Tuning a helical minibinder against a VapC toxin

The starting design is a 75-residue, three-helix minibinder set against a type II toxin-antitoxin system VapC family toxin from a Solirubrobacterales bacterium.

Target sequence: MLADPLYLDSSAIVKLVVDETESDELTRMIESTDAVLTTSFISEIECVRAVNRISADLRDVAMERLHGFVVLPLTDSIRSRTISIMPGALRSLDAIQLSTAIEIQDSLEGFVSYDFKLNEAARSFGLSVLAPGGRI

Starting design: MKSSKELKKEIKKVIKELKKLDDIVGFPSPANSDYYEFILEIIQNGSSDELREILRALKAALYIMFYVIFGKDLR

The binder's third helix lays Ile64, Met65, Tyr67 and Val68 on a largely hydrophobic target surface that includes Val36, Val70, Leu72, Pro73 and Ile104. Binder Ser29 and the backbone of Ala31 hydrogen-bond to target Glu44, while Asp34 and Tyr35, in the second helix, rest against target His67.

All structures and binding effects here come from computer prediction, not from experiment. Mutations are made in the binder, each time on the best design so far, called the template.

1. Q: What does Y35F do to the starting design? A: Computed binding goes down sharply. Tyr35 lies against target His67 and Gly68, whereas the Phe35 design has no reliable placement. Only a hydroxyl is removed, so that group seems to matter, although the contacts do not show why.

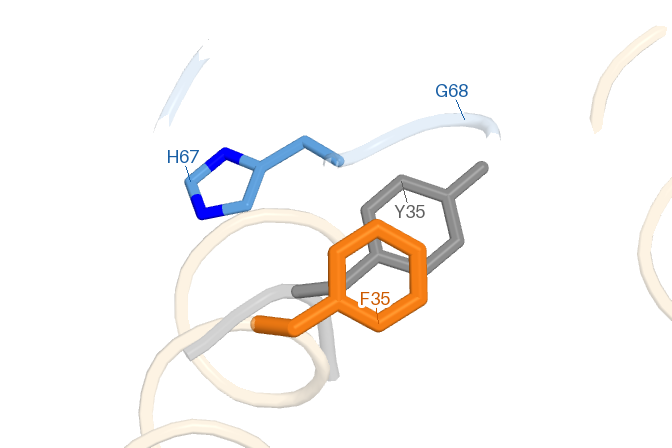
Y35F near target His67 and Gly68, with the old side chain gray, the new one orange and target residues blue. Only one of the repeated predictions is pictured each time, with dashes for its possible hydrogen bonds; the discussion ignores those that don't recur across predictions.

2. Q: How do D34V and A60R fare together? A: The calculation strongly disfavors them. In the template, Asp34 meets target His67, and Ala60, in the third helix, grazes target Leu2 and Val36. The mutant finds no dependable pose. Arginine could crowd that nonpolar spot, or valine could weaken the second helix, but the effects cannot be separated.

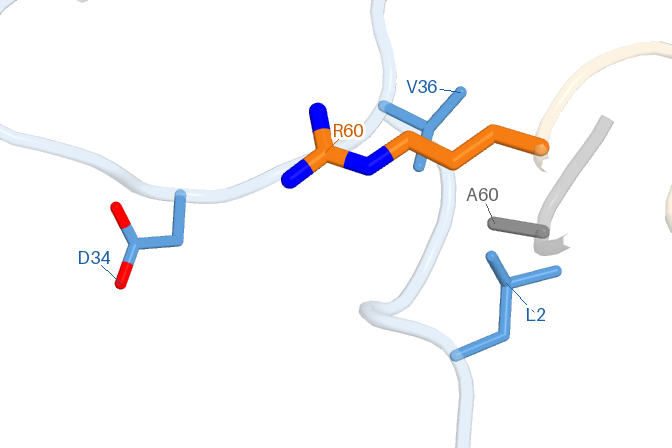
A60R with target Leu2, Asp34 and Val36.

3. Q: What follows from A31L? A: It is predicted to be deleterious. Ala31, near the start of the second helix, hydrogen-bonds to target Glu44 through its backbone, and with leucine the docking becomes uncertain. A larger side chain may prevent the close approach this bond needs.

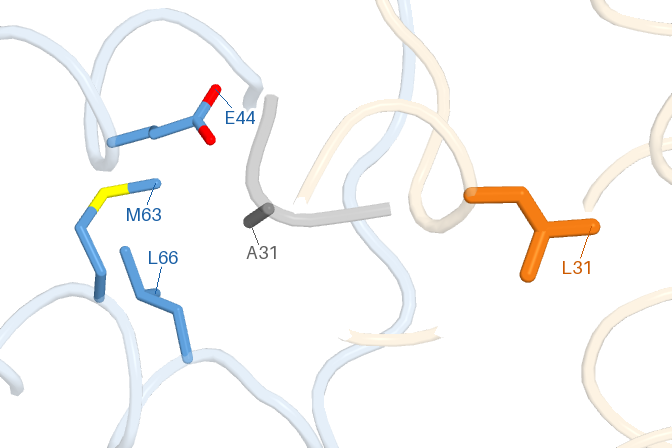
A31L with target Glu44, Met63 and Leu66.

4. Q: What is the effect of D34L? A: It is predicted to be neutral, so the template stays. Leu34 rests on target His67 just as aspartate does, suggesting that this contact does not require a negative charge.

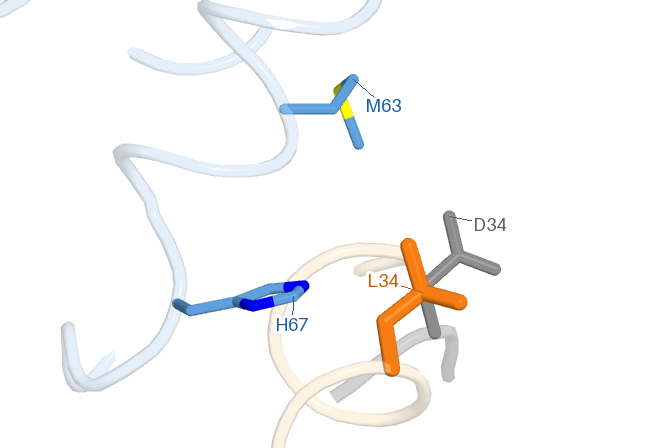
D34L with target Met63 and His67.

5. Q: How does the design respond to P30F with V68S? A: The pair is predicted to destabilize the complex greatly. Pro30 brushes target Glu44 and Met63, and Val68 sits against target Leu72 and Glu103. No clear binding mode survives. Both a rigid proline and a nonpolar contact are given up, and either could be responsible.

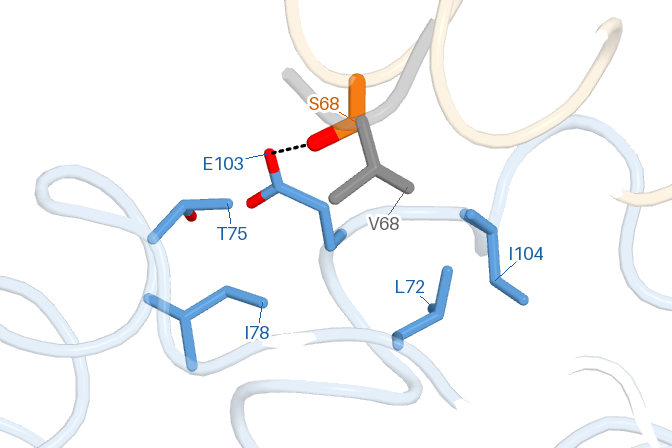
V68S with target Leu72, Glu103 and Ile104.

6. Q: What about V25W with M65I? A: Computed binding falls steeply. Val25, in the first helix, and Met65 both touch target Pro73, with Met65 also covering Val70. The mutant cannot be placed with confidence. Bulky tryptophan or branched isoleucine may fit this shared surface poorly.

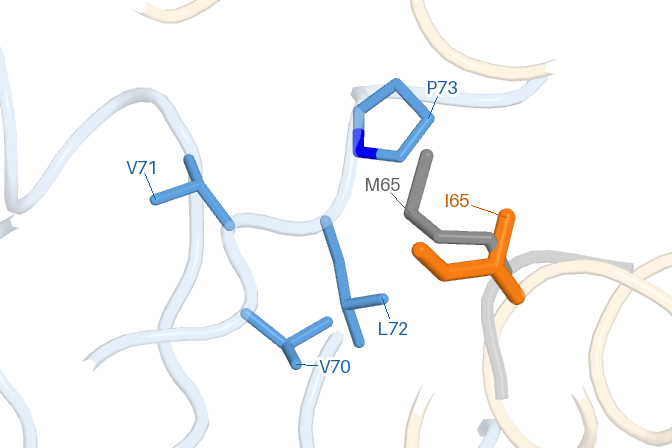
M65I with target Val70, Leu72 and Pro73.

7. Q: What happens with K5E, D34E, E41K and R75N combined? A: The set is predicted to be beneficial and becomes the template. Glu34 keeps the packing on target His67 and adds a hydrogen bond to it, plausibly thanks to its longer reach. Binder positions 5, 41 and 75 make no lasting target contact before or after. The new bond is an appealing explanation, but no single mutation can be credited.

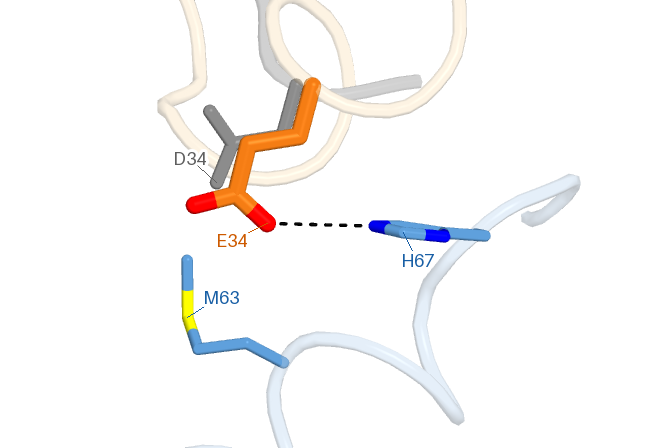
D34E with target Met63 and His67.

8. Q: What does V68H do on this template? A: It is heavily disfavored by the calculation. Val68 packs against target Leu72 and Glu103, but His68 leaves the binder without a settled position. A larger, polar ring probably suits the surface of Leu72 badly.

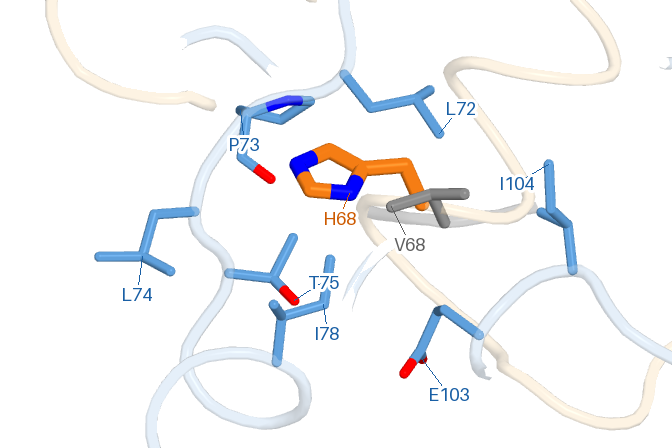
V68H with target Leu72, Ile78, Glu103 and Ile104.

9. Q: And V68N? A: Computed binding again drops far, and the pose is unreliable. Asparagine is closer to valine in size, so bulk alone is an unlikely cause. Serine, histidine and asparagine are all polar, which suggests that position 68 needs a hydrophobic side chain against target Leu72.

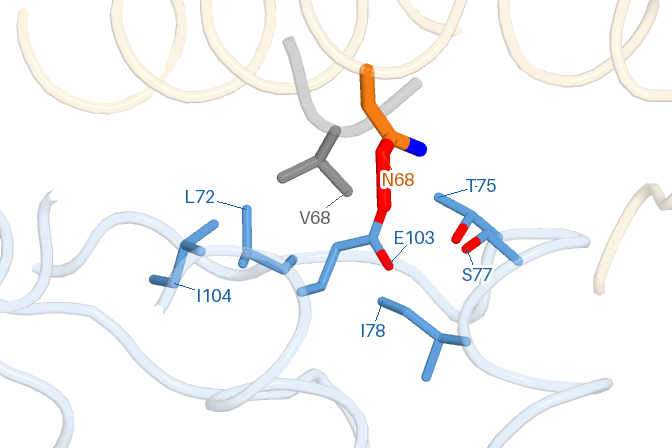
V68N with target Leu72, Thr75 and Glu103.

10. Q: What is the result of N32F? A: It is predicted to be strongly deleterious. Asn32, in the second helix, only skims target Phe69 and Val71, yet phenylalanine yields no trustworthy complex. Despite those hydrophobic neighbors, the site may lack room for a ring or need a polar group facing the target's backbone.

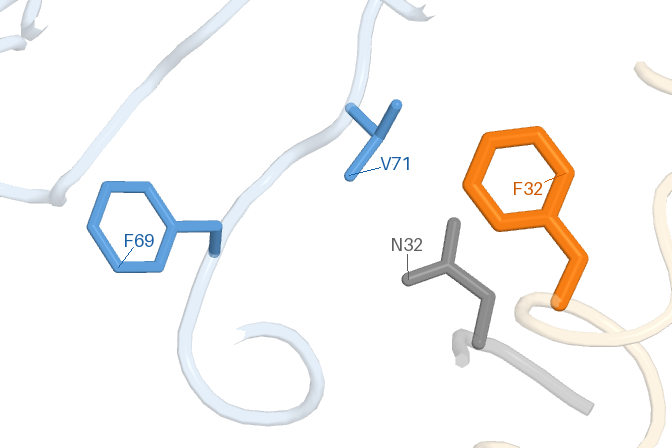
N32F with target Phe69 and Val71.

11. Q: How does I69F turn out? A: The calculation disfavors it by a wide margin. Binder Ile69, late in the third helix, makes glancing contact with target Pro73 and Thr75, and the Phe69 design docks uncertainly. Such light contacts explain little, though the ring could disturb the binder's own packing.

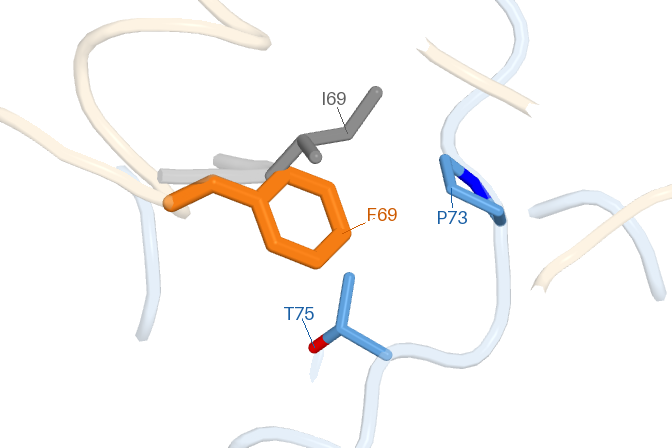
I69F with target Pro73 and Thr75.

12. Q: What comes of pairing A31L with Y63D? A: Computed binding goes down a long way. Neither the bond from Ala31 to target Glu44 nor the packing of Tyr63 on target Leu2 has a clear counterpart, as the pose is lost. A31L is already disfavored alone. A charge beside Leu2 may add to the cost, but Y63D is not tested separately.

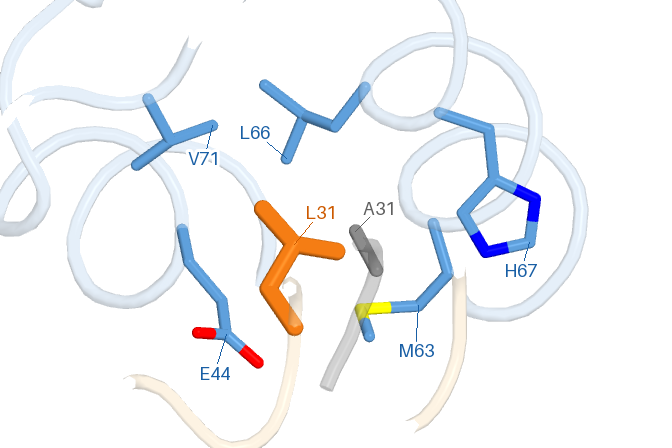
A31L with target Glu44, Met63 and Leu66.

13. Q: How do P30Y and N32F behave together? A: They are predicted to destabilize the complex severely. Pro30 lightly touches target Glu44 and Met63, and Asn32 lies by target Phe69 and Val71. With rings at both positions, no credible pose emerges. N32F alone has a similar effect, so little can be learned about tyrosine.

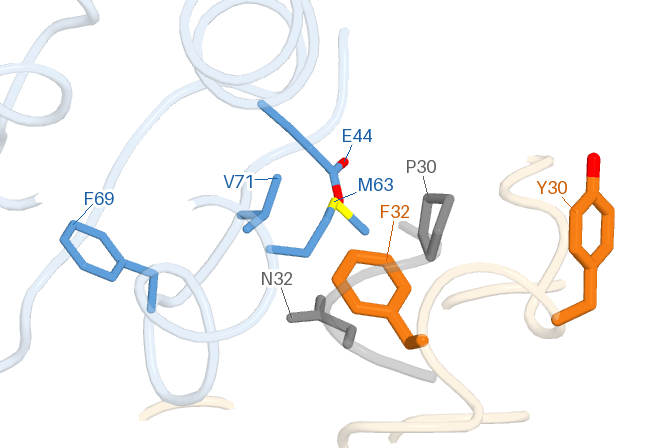
N32F and P30Y with target Glu44, Met63, Phe69 and Val71.

14. Q: What does F27Q change? A: Computed binding goes up sharply, and this design becomes the template. Phe27, in the loop between the first two helices, has no persistent target contact, while Gln27 just reaches target Leu74. Binder Asn32 also gains a hydrogen bond to the backbone of target Phe69 and packs on Val71. Replacing an idle aromatic with a polar residue may let this region settle closer.

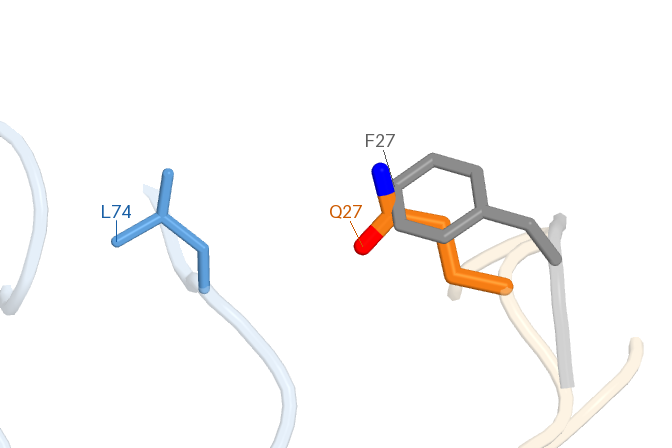
F27Q with target Leu74.

15. Q: What do N32V and M65F do? A: They are predicted to be highly deleterious. Asn32 now hydrogen-bonds to the backbone of target Phe69 and Val71, and Met65 spans target Val70, Leu72 and Pro73. The mutant has no convincing placement. Valine's side chain cannot form those bonds, and phenylalanine lacks methionine's flexibility, so either may contribute.

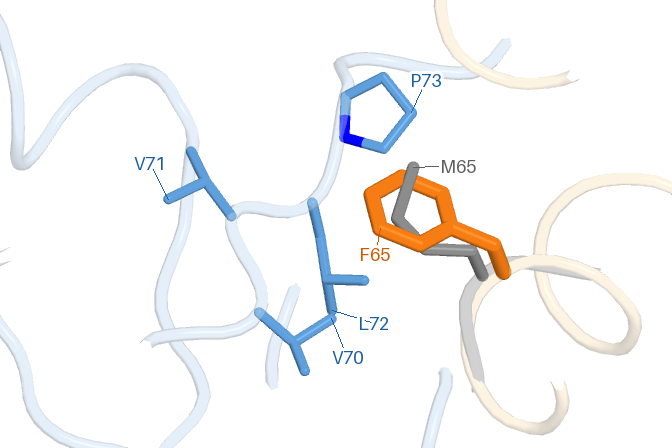
M65F with target Val70, Leu72 and Pro73.

16. Q: What is the outcome of A31V with K59R? A: The calculation strongly disfavors the pair. Ala31 bonds to target Glu44 and nestles against Leu66, while Lys59 scarcely meets target Leu2. The mutant's position is unresolved. Since arginine keeps the charge and A31L is also disfavored, crowding at position 31 is the likelier cause, though unproven.

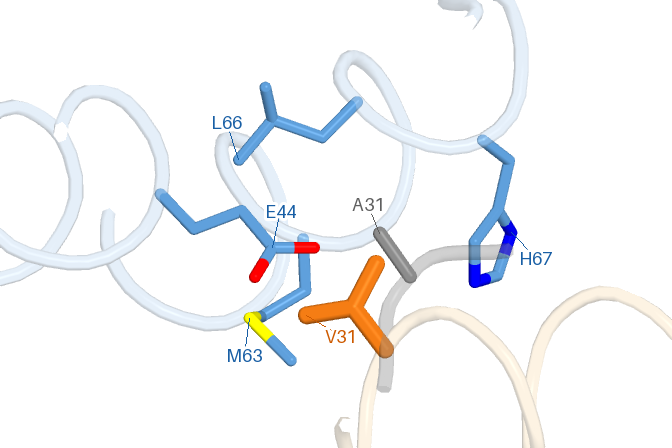
A31V with target Glu44, Met63, Leu66 and His67.

17. Q: How do A61S and Y63N fare in the third helix? A: They are predicted to stabilize the complex and are carried into the template. Ser61 retains alanine's light touch on target Val70 and also grazes Gly68. Asn63 only brushes target Met1 and Leu2, where tyrosine packs on Leu2. Binder Asn32 and Met65 lose their packing on target Val71 and Leu72, respectively. These contacts do not explain the gain, but the aromatic at position 63 appears dispensable.

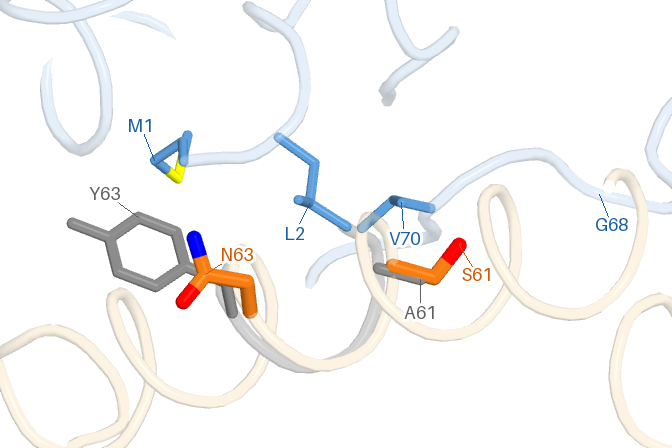
Y63N and A61S with target Met1, Leu2, Gly68 and Val70.

18. Q: What does P30K do? A: Computed binding drops markedly. Lys30 gives up proline's light contacts with target Glu44 and Met63 and forms no stable salt bridge. Three hydrogen bonds also vanish: binder Gln27 to the target Leu74 backbone, Asn32 to the Phe69 backbone, and Glu34 to His67. Proline probably shapes the start of the second helix and so positions its neighbors, consistent with the phenylalanine and tyrosine designs.

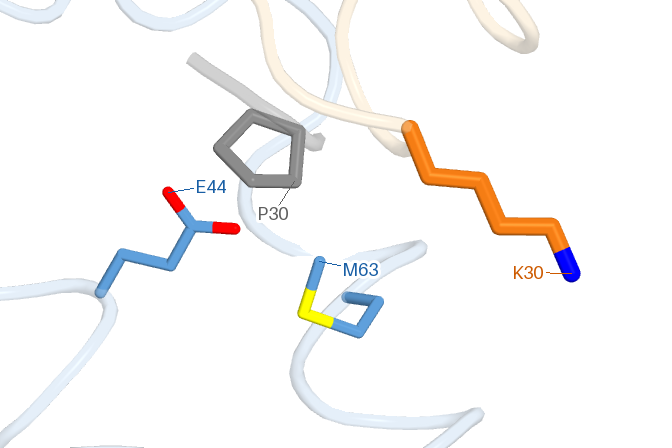
P30K with target Glu44 and Met63.

The best design overall is design 17, which carries K5E, F27Q, D34E, E41K, A61S, Y63N and R75N. It has a confidently modelled interface and is predicted to bind far better than the starting design.

Final design: MKSSEELKKEIKKVIKELKKLDDIVGQPSPANSEYYEFILKIIQNGSSDELREILRALKASLNIMFYVIFGKDLN

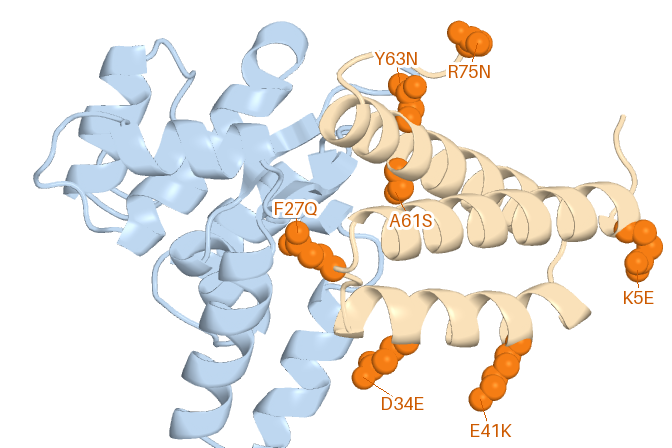
The final complex, with the target pale blue, the binder pale orange and the side chains that differ from the start as orange spheres.

Against this target, the predictions favor a hydrophobic face beside a set of hydrogen bonds. The face comprises binder Val25 on target Pro73, Ile64 on Pro5, Val36 and Val70, Met65 on Val70 and Pro73, Tyr67 on Ile104, and Val68 on Leu72. Of these, only position 68 is probed alone, and it favors a compact nonpolar side chain.

The hydrogen bonds run from binder Gln27 to the target Leu74 backbone, Ser29 and the Ala31 backbone to Glu44, Asn32 to the Gly68 and Phe69 backbone, and Glu34 to His67. The calculations favor glutamine at 27, proline at 30, a small residue at 31, asparagine at 32 and tyrosine at 35, while positions 34 and 63 allow more variety.

They argue against polar residues at 68, extra bulk at 31, lysine at 30, and phenylalanine at 27, 32, 35 or 69. Even lightly touching positions can be costly to change in these models, so a sparse contact should not be read as spare room.